Biochemist: The site on this target has one residue that stands out, a glutamate on a helix whose near neighbours are mostly alanines. The target is the single-stranded DNA-binding protein from Kocuria, and the binder is a nanobody.

Target sequence: MAGETVMHVVGRFTADPELRYTADGDAVANFTLATHERYFDKTTKEWVQSAPAFLRCSLWGRKTNAQEAERFAATFTKGCRVIAAVAMKPNAYEKDGVHIEGLRWEVQEIGPTFRFGAFQLTEQTA
Starting nanobody: EVQLVESGGGVVQPGGSLRLSCVASRISISDAIIAWYRQTPGNQRDWLATILSNGKTYYADSVKGRFTVSRDNAKNTVYLQMNSLRPEDTALYYCRDNTRGYWGQGTLVTVSS

Computed backbone of the complex, before any changes:
């Protein structure tokens, strides 16, 4: 883990997470979180919401937790609000013949938030 | 011992359709996560589609809109309906139980005139 950049974000899914699978059967859930700030504008006396930042994220189901990505995709849908710890990873690609350096965010931990809604826990089997 | 048996492969003309079956034994398919893969000689397996236990489905971009995965719990079977087949769809097709890591033996699909 040396040199890894990690941050905490709160945001909402812009679409349902998409599952993909590797040749070896490992699952990855891909999704985008929209994040923004709210602040009180003393001139207008109204709460103002900033333009969103969009974070492209991935959550892997690995050997020790092989079904994590599948449980995640079965649980969350567009608009759900979550808090996550995410690690910054490089994400280079080409668009229209141009090489582009970008970022993606790998989930270390993610869960729903209770700020604007309730959810129920179910009995879990470990 | 869980076994997955694929069937329904064969030779079909371009533009044609086939329906593959994946029959499970010794497990209930209703609780399983089943994925379809294909493989050509000398290449890694390509993931095609997955159906979760809750019925949600996911597709690789190369087959989205042409292939449909479905489940029939009464027959303990998962299907892959393949439409608008192309020569590049020629491959050995496998189903996999993602929950337990079991692979089927594969069924060959050949798309040629």
């Amino acid at each position: 883990m040396a040199g890894e950049t990690v941050m905490h974000v709160v945001g909402r899914f812009t679409a349902d997470p998409e599952l993909r699978y590797t040749a070896d059967g490992d699952a990855v859930a891909n999704f985008t979180l929209a994040t923004h700030e709210r602040y009180f504008d003393k001139t207008t006396k109204e709460w103002v919401q900033s333009a969103p930042a969009f974070l492209r994220c991935s959550l892997w189901g690995r050997k020790t937790n092989a079904q994590e990505a599948e449980r995640f995709a079965a649980t969350f849908t567009k608009g759900c609000r979550v808090i996550a710890a995410v690690a910054m990873k490089p994400n280079a690609y080409e668009k229209d013949g141009v090489h582009i350096e970008g970022l993606r965010w790998e989930v270390q931990e993610i869960g729903p938030t209770f700020r604007f809604g309730a959810f129920q826990l179910t009995e879990q089997t470990a | 011992e869980v076994q997955l048996v694929e069937s329904g492969g064969g030779v079909v003309q371009p533009g044609g359709s086939l329906r593959l079956s994946c029959v499970a034994s010794r497990i209930s398919i209703s609780d399983a996560i089943i994925a379809w893969y294909r493989q050509t000689p000398g290449n890694q397996r390509d993931w095609l589609a997955t159906i979760l236990s809750n019925g949600k489905t996911y597709y690789a971009d190369s087959v989205k809109g042409r292939f449909t995965v479905s489940r029939d719990n009464a027959k303990n079977t998962v299907y892959l309906q393949m439409n608008s087949l192309r020569p590049e769809d020629t491959a050995l097709y496998y189903c996999r139980d993602n929950t337990r890591g079991y692979w089927g033996q594969g069924t060959l699909v050949t798309v040629s005139s």

That glutamate is Glu70. What faces it, and how far can we trust the picture?

Structural biologist: In the starting design, the binder's Ile33 and Leu52 pack on the target's Glu70, and Asn98 hydrogen-bonds to it. Beside the helix runs a strand with Leu19, Arg20 and Tyr21. The binder's Tyr58 covers Leu19, Thr50 and Trp47 lie on Tyr21, and Asp61 forms a salt bridge with Arg20. As for trust, the effect of each mutation is inferred from how a structure prediction model scores the interface, so structures and outcomes alike are computed, not measured.

Biochemist: Take CDR2 first. What do L52D and N54W do together?

Structural biologist: Predicted affinity falls sharply, so the starting design stays the working design. Leu52 rests on the target's Glu70 and Ala74, while Asn54 only grazes Ala74. With both mutations, the model no longer places the binder reliably. A likely reason is that Asp52 puts a negative charge near Glu70, where an oily side chain had been.

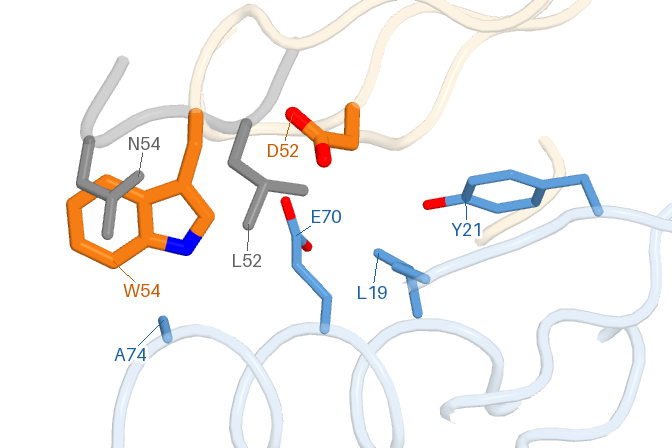
L52D and N54W in close-up, with the old side chains gray, the new ones orange, and the target's Leu19, Tyr21, Glu70 and Ala74 blue. The close-ups each come from a single predicted structure, whose polar contacts are dashed; the discussion ignores those that don't recur across predictions.

Biochemist: In CDR3, the next round pairs N98T with T99S. How does it fare?

Structural biologist: This pair is predicted to be helpful, and it becomes the working design. Asn98 hydrogen-bonds to the target's Glu70; Thr98 keeps that bond and also packs on Tyr21. Threonine probably suits the spot because it carries both a hydroxyl and a methyl group. Residue 99 touches Gln67 only lightly before and after, though the round doesn't separate the two changes.

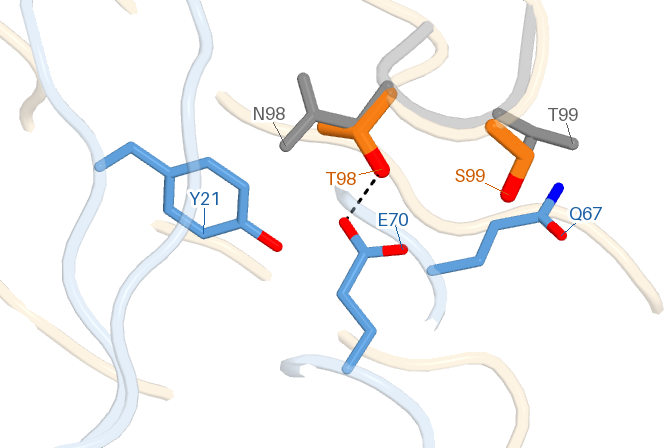
N98T and T99S in close-up, with the target's Tyr21, Glu70 and Gln67.

Biochemist: Back in CDR2, what about L52V with Y58H?

Structural biologist: The modelled interaction gets much weaker, and the pair is dropped. His58 actually looks well placed: it packs on the target's Glu18 and Leu19, and its side chain hydrogen-bonds to the backbone of Leu19. Val52, however, loses Leu52's packing on Ala74 and just brushes Leu19. The shorter side chain may be the cost, but the two changes come together.

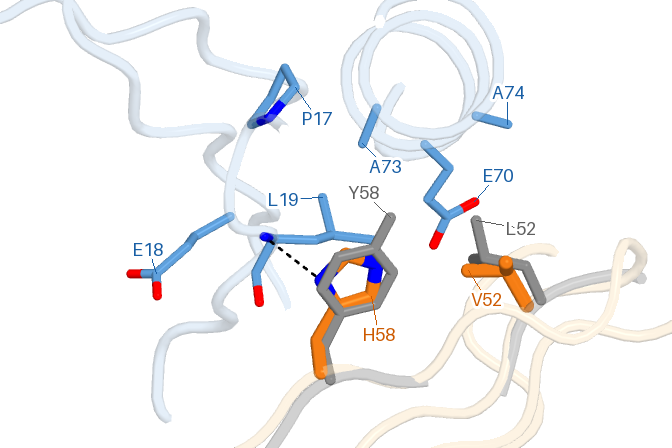
L52V and Y58H in close-up, with the target's Pro17, Glu18, Leu19, Glu70, Ala73 and Ala74.

Biochemist: And T50M with Y58F, also in CDR2?

Structural biologist: Damaging, by a wide margin, according to the prediction; the working design is unchanged. Thr50 packs on the target's Tyr21 and Tyr58 on Leu19, but the variant gets no trustworthy placement. Methionine is longer than threonine and may not fit against Tyr21. This round alone can't say which mutation is at fault.

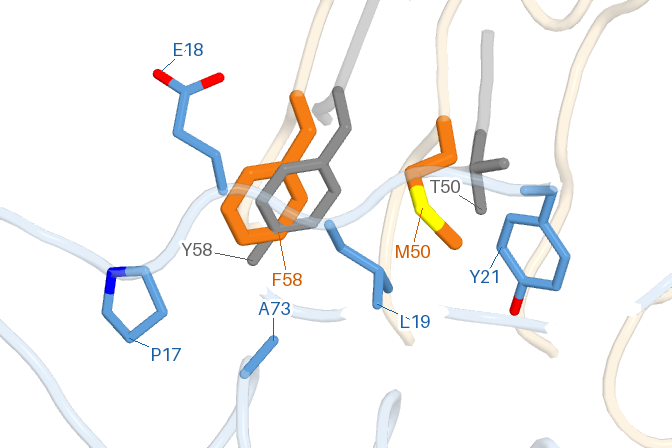
T50M and Y58F in close-up, with the target's Pro17, Glu18, Leu19, Tyr21 and Ala73.

Biochemist: Suppose both neighbouring tyrosines change, as Y58R and Y59W?

Structural biologist: Predicted affinity drops steeply, and neither change is kept. Tyr58 lies on the target's Leu19, and Tyr59 makes slight contact with Arg20. The model finds no dependable arrangement for the pair. Arginine at 58 would set a charge against oily Leu19 in place of a ring, which is a plausible cause, though Trp59 could contribute.

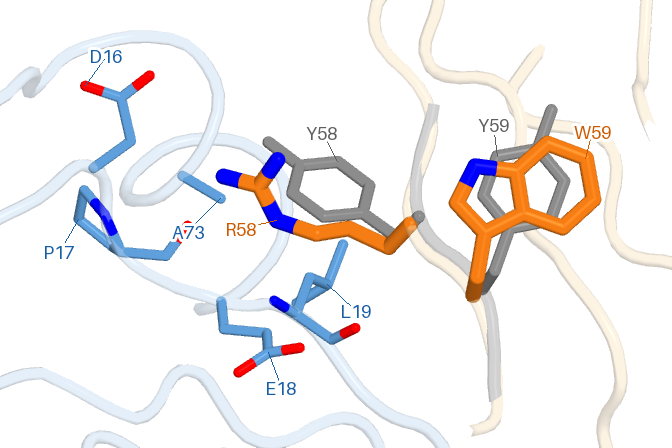
Y58R and Y59W, laid onto the earlier design's pose, with the target's Asp16, Pro17, Glu18, Leu19 and Ala73.

Biochemist: Now Y58F again, this time with S99P in CDR3.

Structural biologist: The pair is predicted to be tolerated, with affinity about level, so the working design stays as it is. Phe58 still packs on the target's Leu19 and adds Ala73, while Pro99 packs on Gln67, which Ser99 merely grazed. Against that, the binder's Tyr37 loses its hydrogen bond to the backbone of Thr22. Gains and loss may roughly cancel. Since Phe58 is acceptable here, suspicion in the earlier T50M round shifts towards Met50.

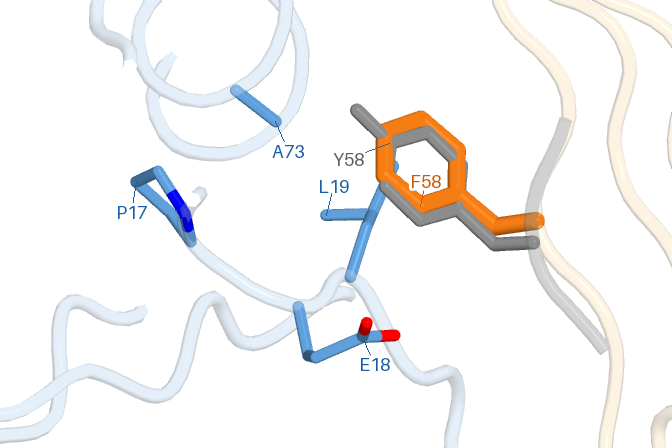
Y58F in close-up, with the target's Pro17, Glu18, Leu19 and Ala73.

Biochemist: T50M returns too, now beside Y58W. What is the result?

Structural biologist: Harmful again, and strongly so, in the model's view; the pair is set aside. The contacts at stake are Thr50 on the target's Tyr21 and Tyr58 on Leu19, and the variant has no settled pose to replace them. Met50 has now been in two failing pairs, perhaps because of its length. Trp58 is also bulkier than tyrosine, so its own effect remains open.

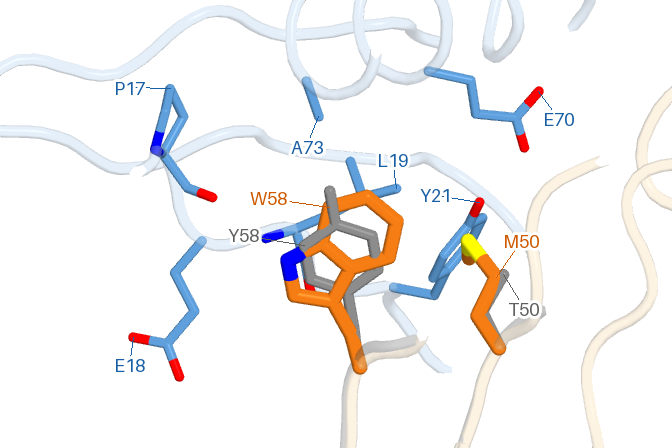
T50M and Y58W, laid onto the earlier design's pose, with the target's Pro17, Glu18, Leu19, Tyr21, Glu70 and Ala73.

Biochemist: What follows from R96S and S99Q, both in CDR3?

Structural biologist: The modelled interaction becomes far weaker, and the working design holds. The contacts don't explain why: Arg96 only skims the target's Gly25, and Ser99 has an equally light touch on Gln67. Yet with both replaced, confidence in the binding pose is gone.

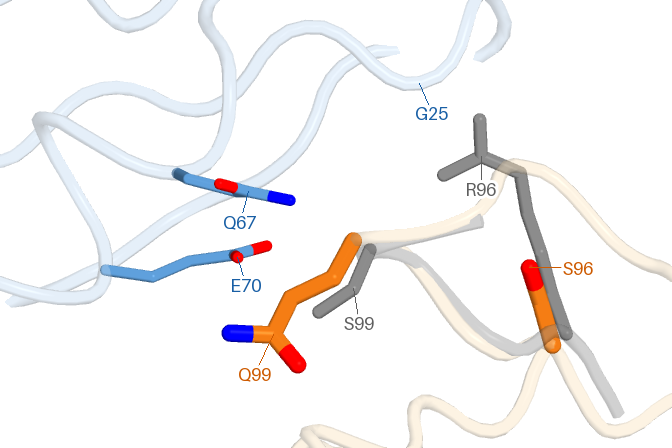
R96S and S99Q in close-up, with the target's Gly25, Gln67 and Glu70.

Biochemist: Next, Y58D in CDR2 with S99N in CDR3.

Structural biologist: Predicted affinity plunges, and the pair is rejected. Tyr58's packing on the target's Leu19 has no reliable successor in the model. Aspartate is small and negatively charged, a poor substitute for a ring against leucine, and the target's Glu18 is close by. That makes Asp58 the likelier problem, but Asn99 isn't cleared.

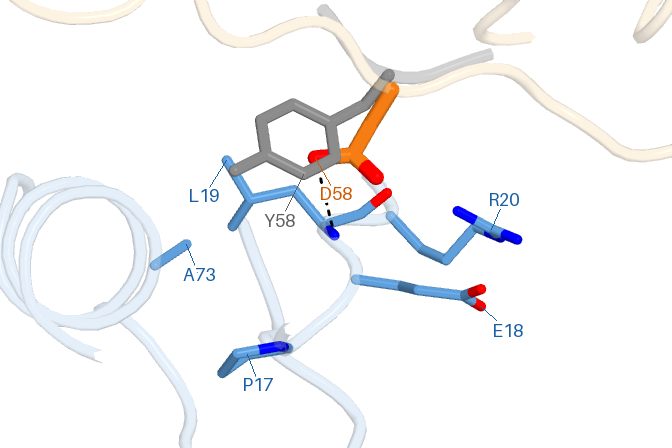
Y58D in close-up, with the target's Pro17, Glu18, Leu19, Arg20 and Ala73.

Biochemist: How about T50E with R96K?

Structural biologist: This is predicted to be very damaging, so nothing carries forward. Thr50 sits against the target's Tyr21, and Arg96 barely reaches Gly25. Lysine preserves the positive charge at 96, whereas glutamate brings both size and a negative charge to 50. That points to Glu50, without proving it, as the model can't place the variant.

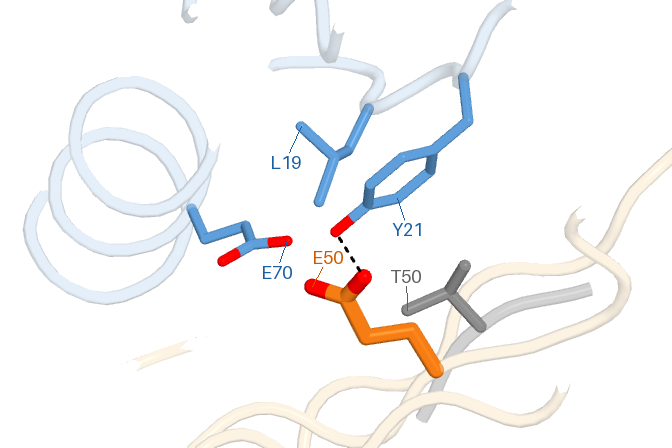
T50E in close-up, with the target's Leu19, Tyr21 and Glu70.

Biochemist: L52V comes up once more, with R96Y in CDR3.

Structural biologist: Once more the predicted loss is large, and the working design stands. Leu52 packs on the target's Ala74; Arg96 has its faint contact with Gly25. No firm pose emerges for the variant. Valine's shorter reach towards the helix is a reasonable suspect, having now failed with two different partners.

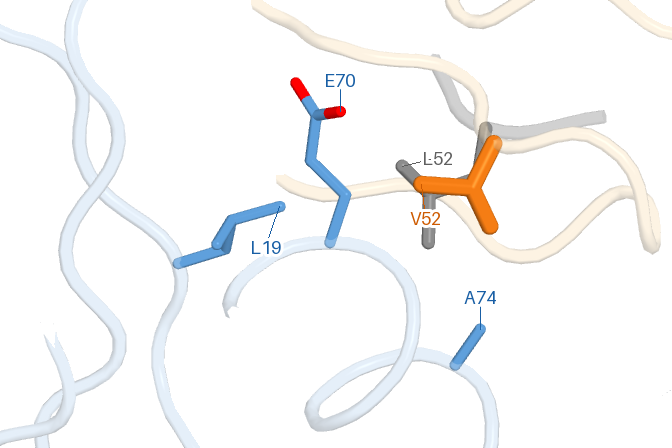
L52V in close-up, with the target's Leu19, Glu70 and Ala74.

Biochemist: And L52P with Y59G?

Structural biologist: Much weaker binding is predicted, and both changes are discarded. Leu52 covers the target's Ala74, and Tyr59 lightly meets Arg20. Proline is smaller than leucine, and glycine has no side chain at all, so the likely cost is lost contact surface. The model offers no secure pose in which to check that.

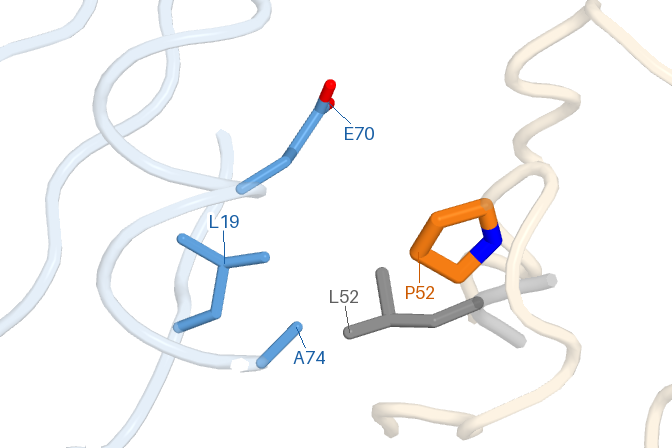
L52P in close-up, with the target's Leu19, Glu70 and Ala74.

Biochemist: S53T and Y58F, both in CDR2?

Structural biologist: Predicted to be advantageous, and this pair becomes the working design. Phe58 packs on the target's Leu19 and Ala73, where Tyr58 had only Leu19. Tyr37 again gives up its hydrogen bond to the backbone of Thr22. A ring without a hydroxyl plausibly suits these nonpolar neighbours, but Y58F was merely neutral alongside S99P. Residue 53 has no steady target contact either way, so its share is unclear.

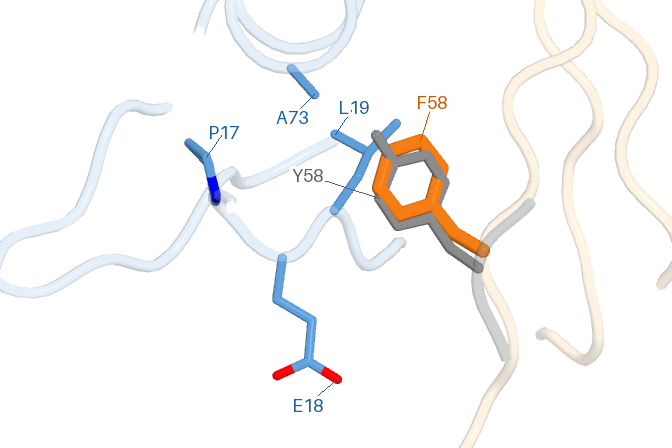
Y58F in close-up, with the target's Pro17, Glu18, Leu19 and Ala73.

Biochemist: Then T50H with N54V, again in CDR2.

Structural biologist: The prediction is a severe loss, so the working design remains. Thr50 packs on the target's Tyr21, and Asn54 just meets Ala74; neither contact has a credible replacement. Histidine is considerably bulkier than threonine, which may be what the space beside Tyr21 can't accept. Val54's part is unresolved.

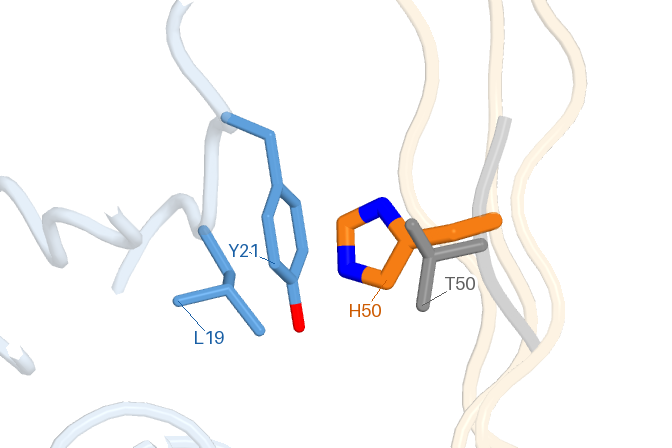
T50H in close-up, with the target's Leu19 and Tyr21.

Biochemist: CDR1 has been untouched so far. What do A32I and I33T do?

Structural biologist: The modelled interaction gets stronger, and both mutations enter the working design. Ile33 only packs on the target's Glu70; Thr33 still packs there and hydrogen-bonds to it as well. A hydroxyl is a natural partner for a carboxylate, which probably helps. The binder's Lys64 loses a salt bridge with Glu18, evidently an affordable loss. Residue 32 has no steady target contact, so its role is unknown.

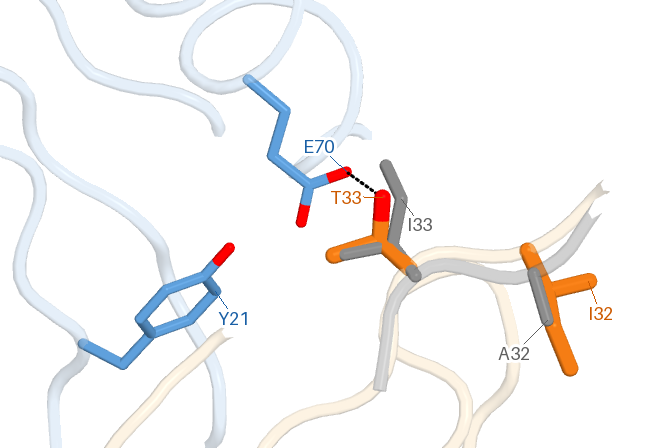
A32I and I33T in close-up, with the target's Tyr21 and Glu70.

Biochemist: Finally for CDR2 and CDR3 together, K56T with T98Y?

Structural biologist: Predicted affinity collapses, and the pair is refused. The side chain of Lys56 hydrogen-bonds to the backbone of the target's Ala73, while Thr98 packs on Tyr21 and hydrogen-bonds to Glu70. The variant has no believable pose. Threonine is much shorter than lysine, and tyrosine much larger than threonine, so either swap could be to blame.

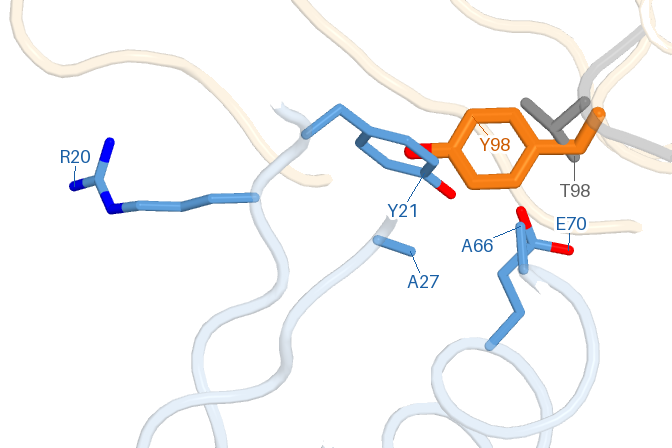
T98Y, laid onto the earlier design's pose, with the target's Arg20, Tyr21, Ala27, Ala66 and Glu70.

Biochemist: Which design stands at the end?

Structural biologist: The one carrying A32I, I33T, S53T, Y58F, N98T and T99S. Its predicted affinity is far above the starting design's, and its modelled interface is confident.

Final nanobody: EVQLVESGGGVVQPGGSLRLSCVASRISISDITIAWYRQTPGNQRDWLATILTNGKTFYADSVKGRFTVSRDNAKNTVYLQMNSLRPEDTALYYCRDTSRGYWGQGTLVTVSS

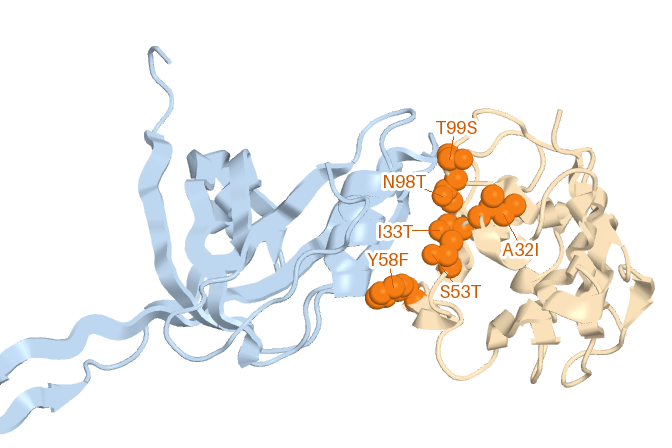
The whole final complex, with the target pale blue, the binder pale orange, and the side chains that differ from the start shown as orange spheres.

Biochemist: So what does this target want from a binder?

Structural biologist: The predictions favor small side chains with a hydroxyl around Glu70: Thr33 and Thr98 both hydrogen-bond to it, and Thr98 also packs on Tyr21. Position 50 also favors threonine, since methionine, glutamate and histidine all sit in failing pairs. The case against methionine is firmest, because one of its partners, Phe58, is accepted elsewhere.

Position 52 calls for leucine against Glu70 and Ala74; aspartate, valine and proline all come with large losses. Position 58 needs an aromatic ring over Leu19, either tyrosine or phenylalanine. Charged replacements there look unwise, and tryptophan is untested apart from Met50. Lys56 is worth keeping for its bond to the backbone of Ala73.

Some advice is looser. Every change at Arg96 falls in a failing pair, so leaving it alone is prudent, though its contacts don't show why. Position 99 accepts serine and perhaps proline. In the framework, Gln44 on Ala23, Trp47 on Arg20 and Tyr21, and Asp61 paired with Arg20 are never varied, so they are simply contacts to preserve. Above all, avoid bulk beside Tyr21, and avoid negative charge near Glu70 or against Leu19.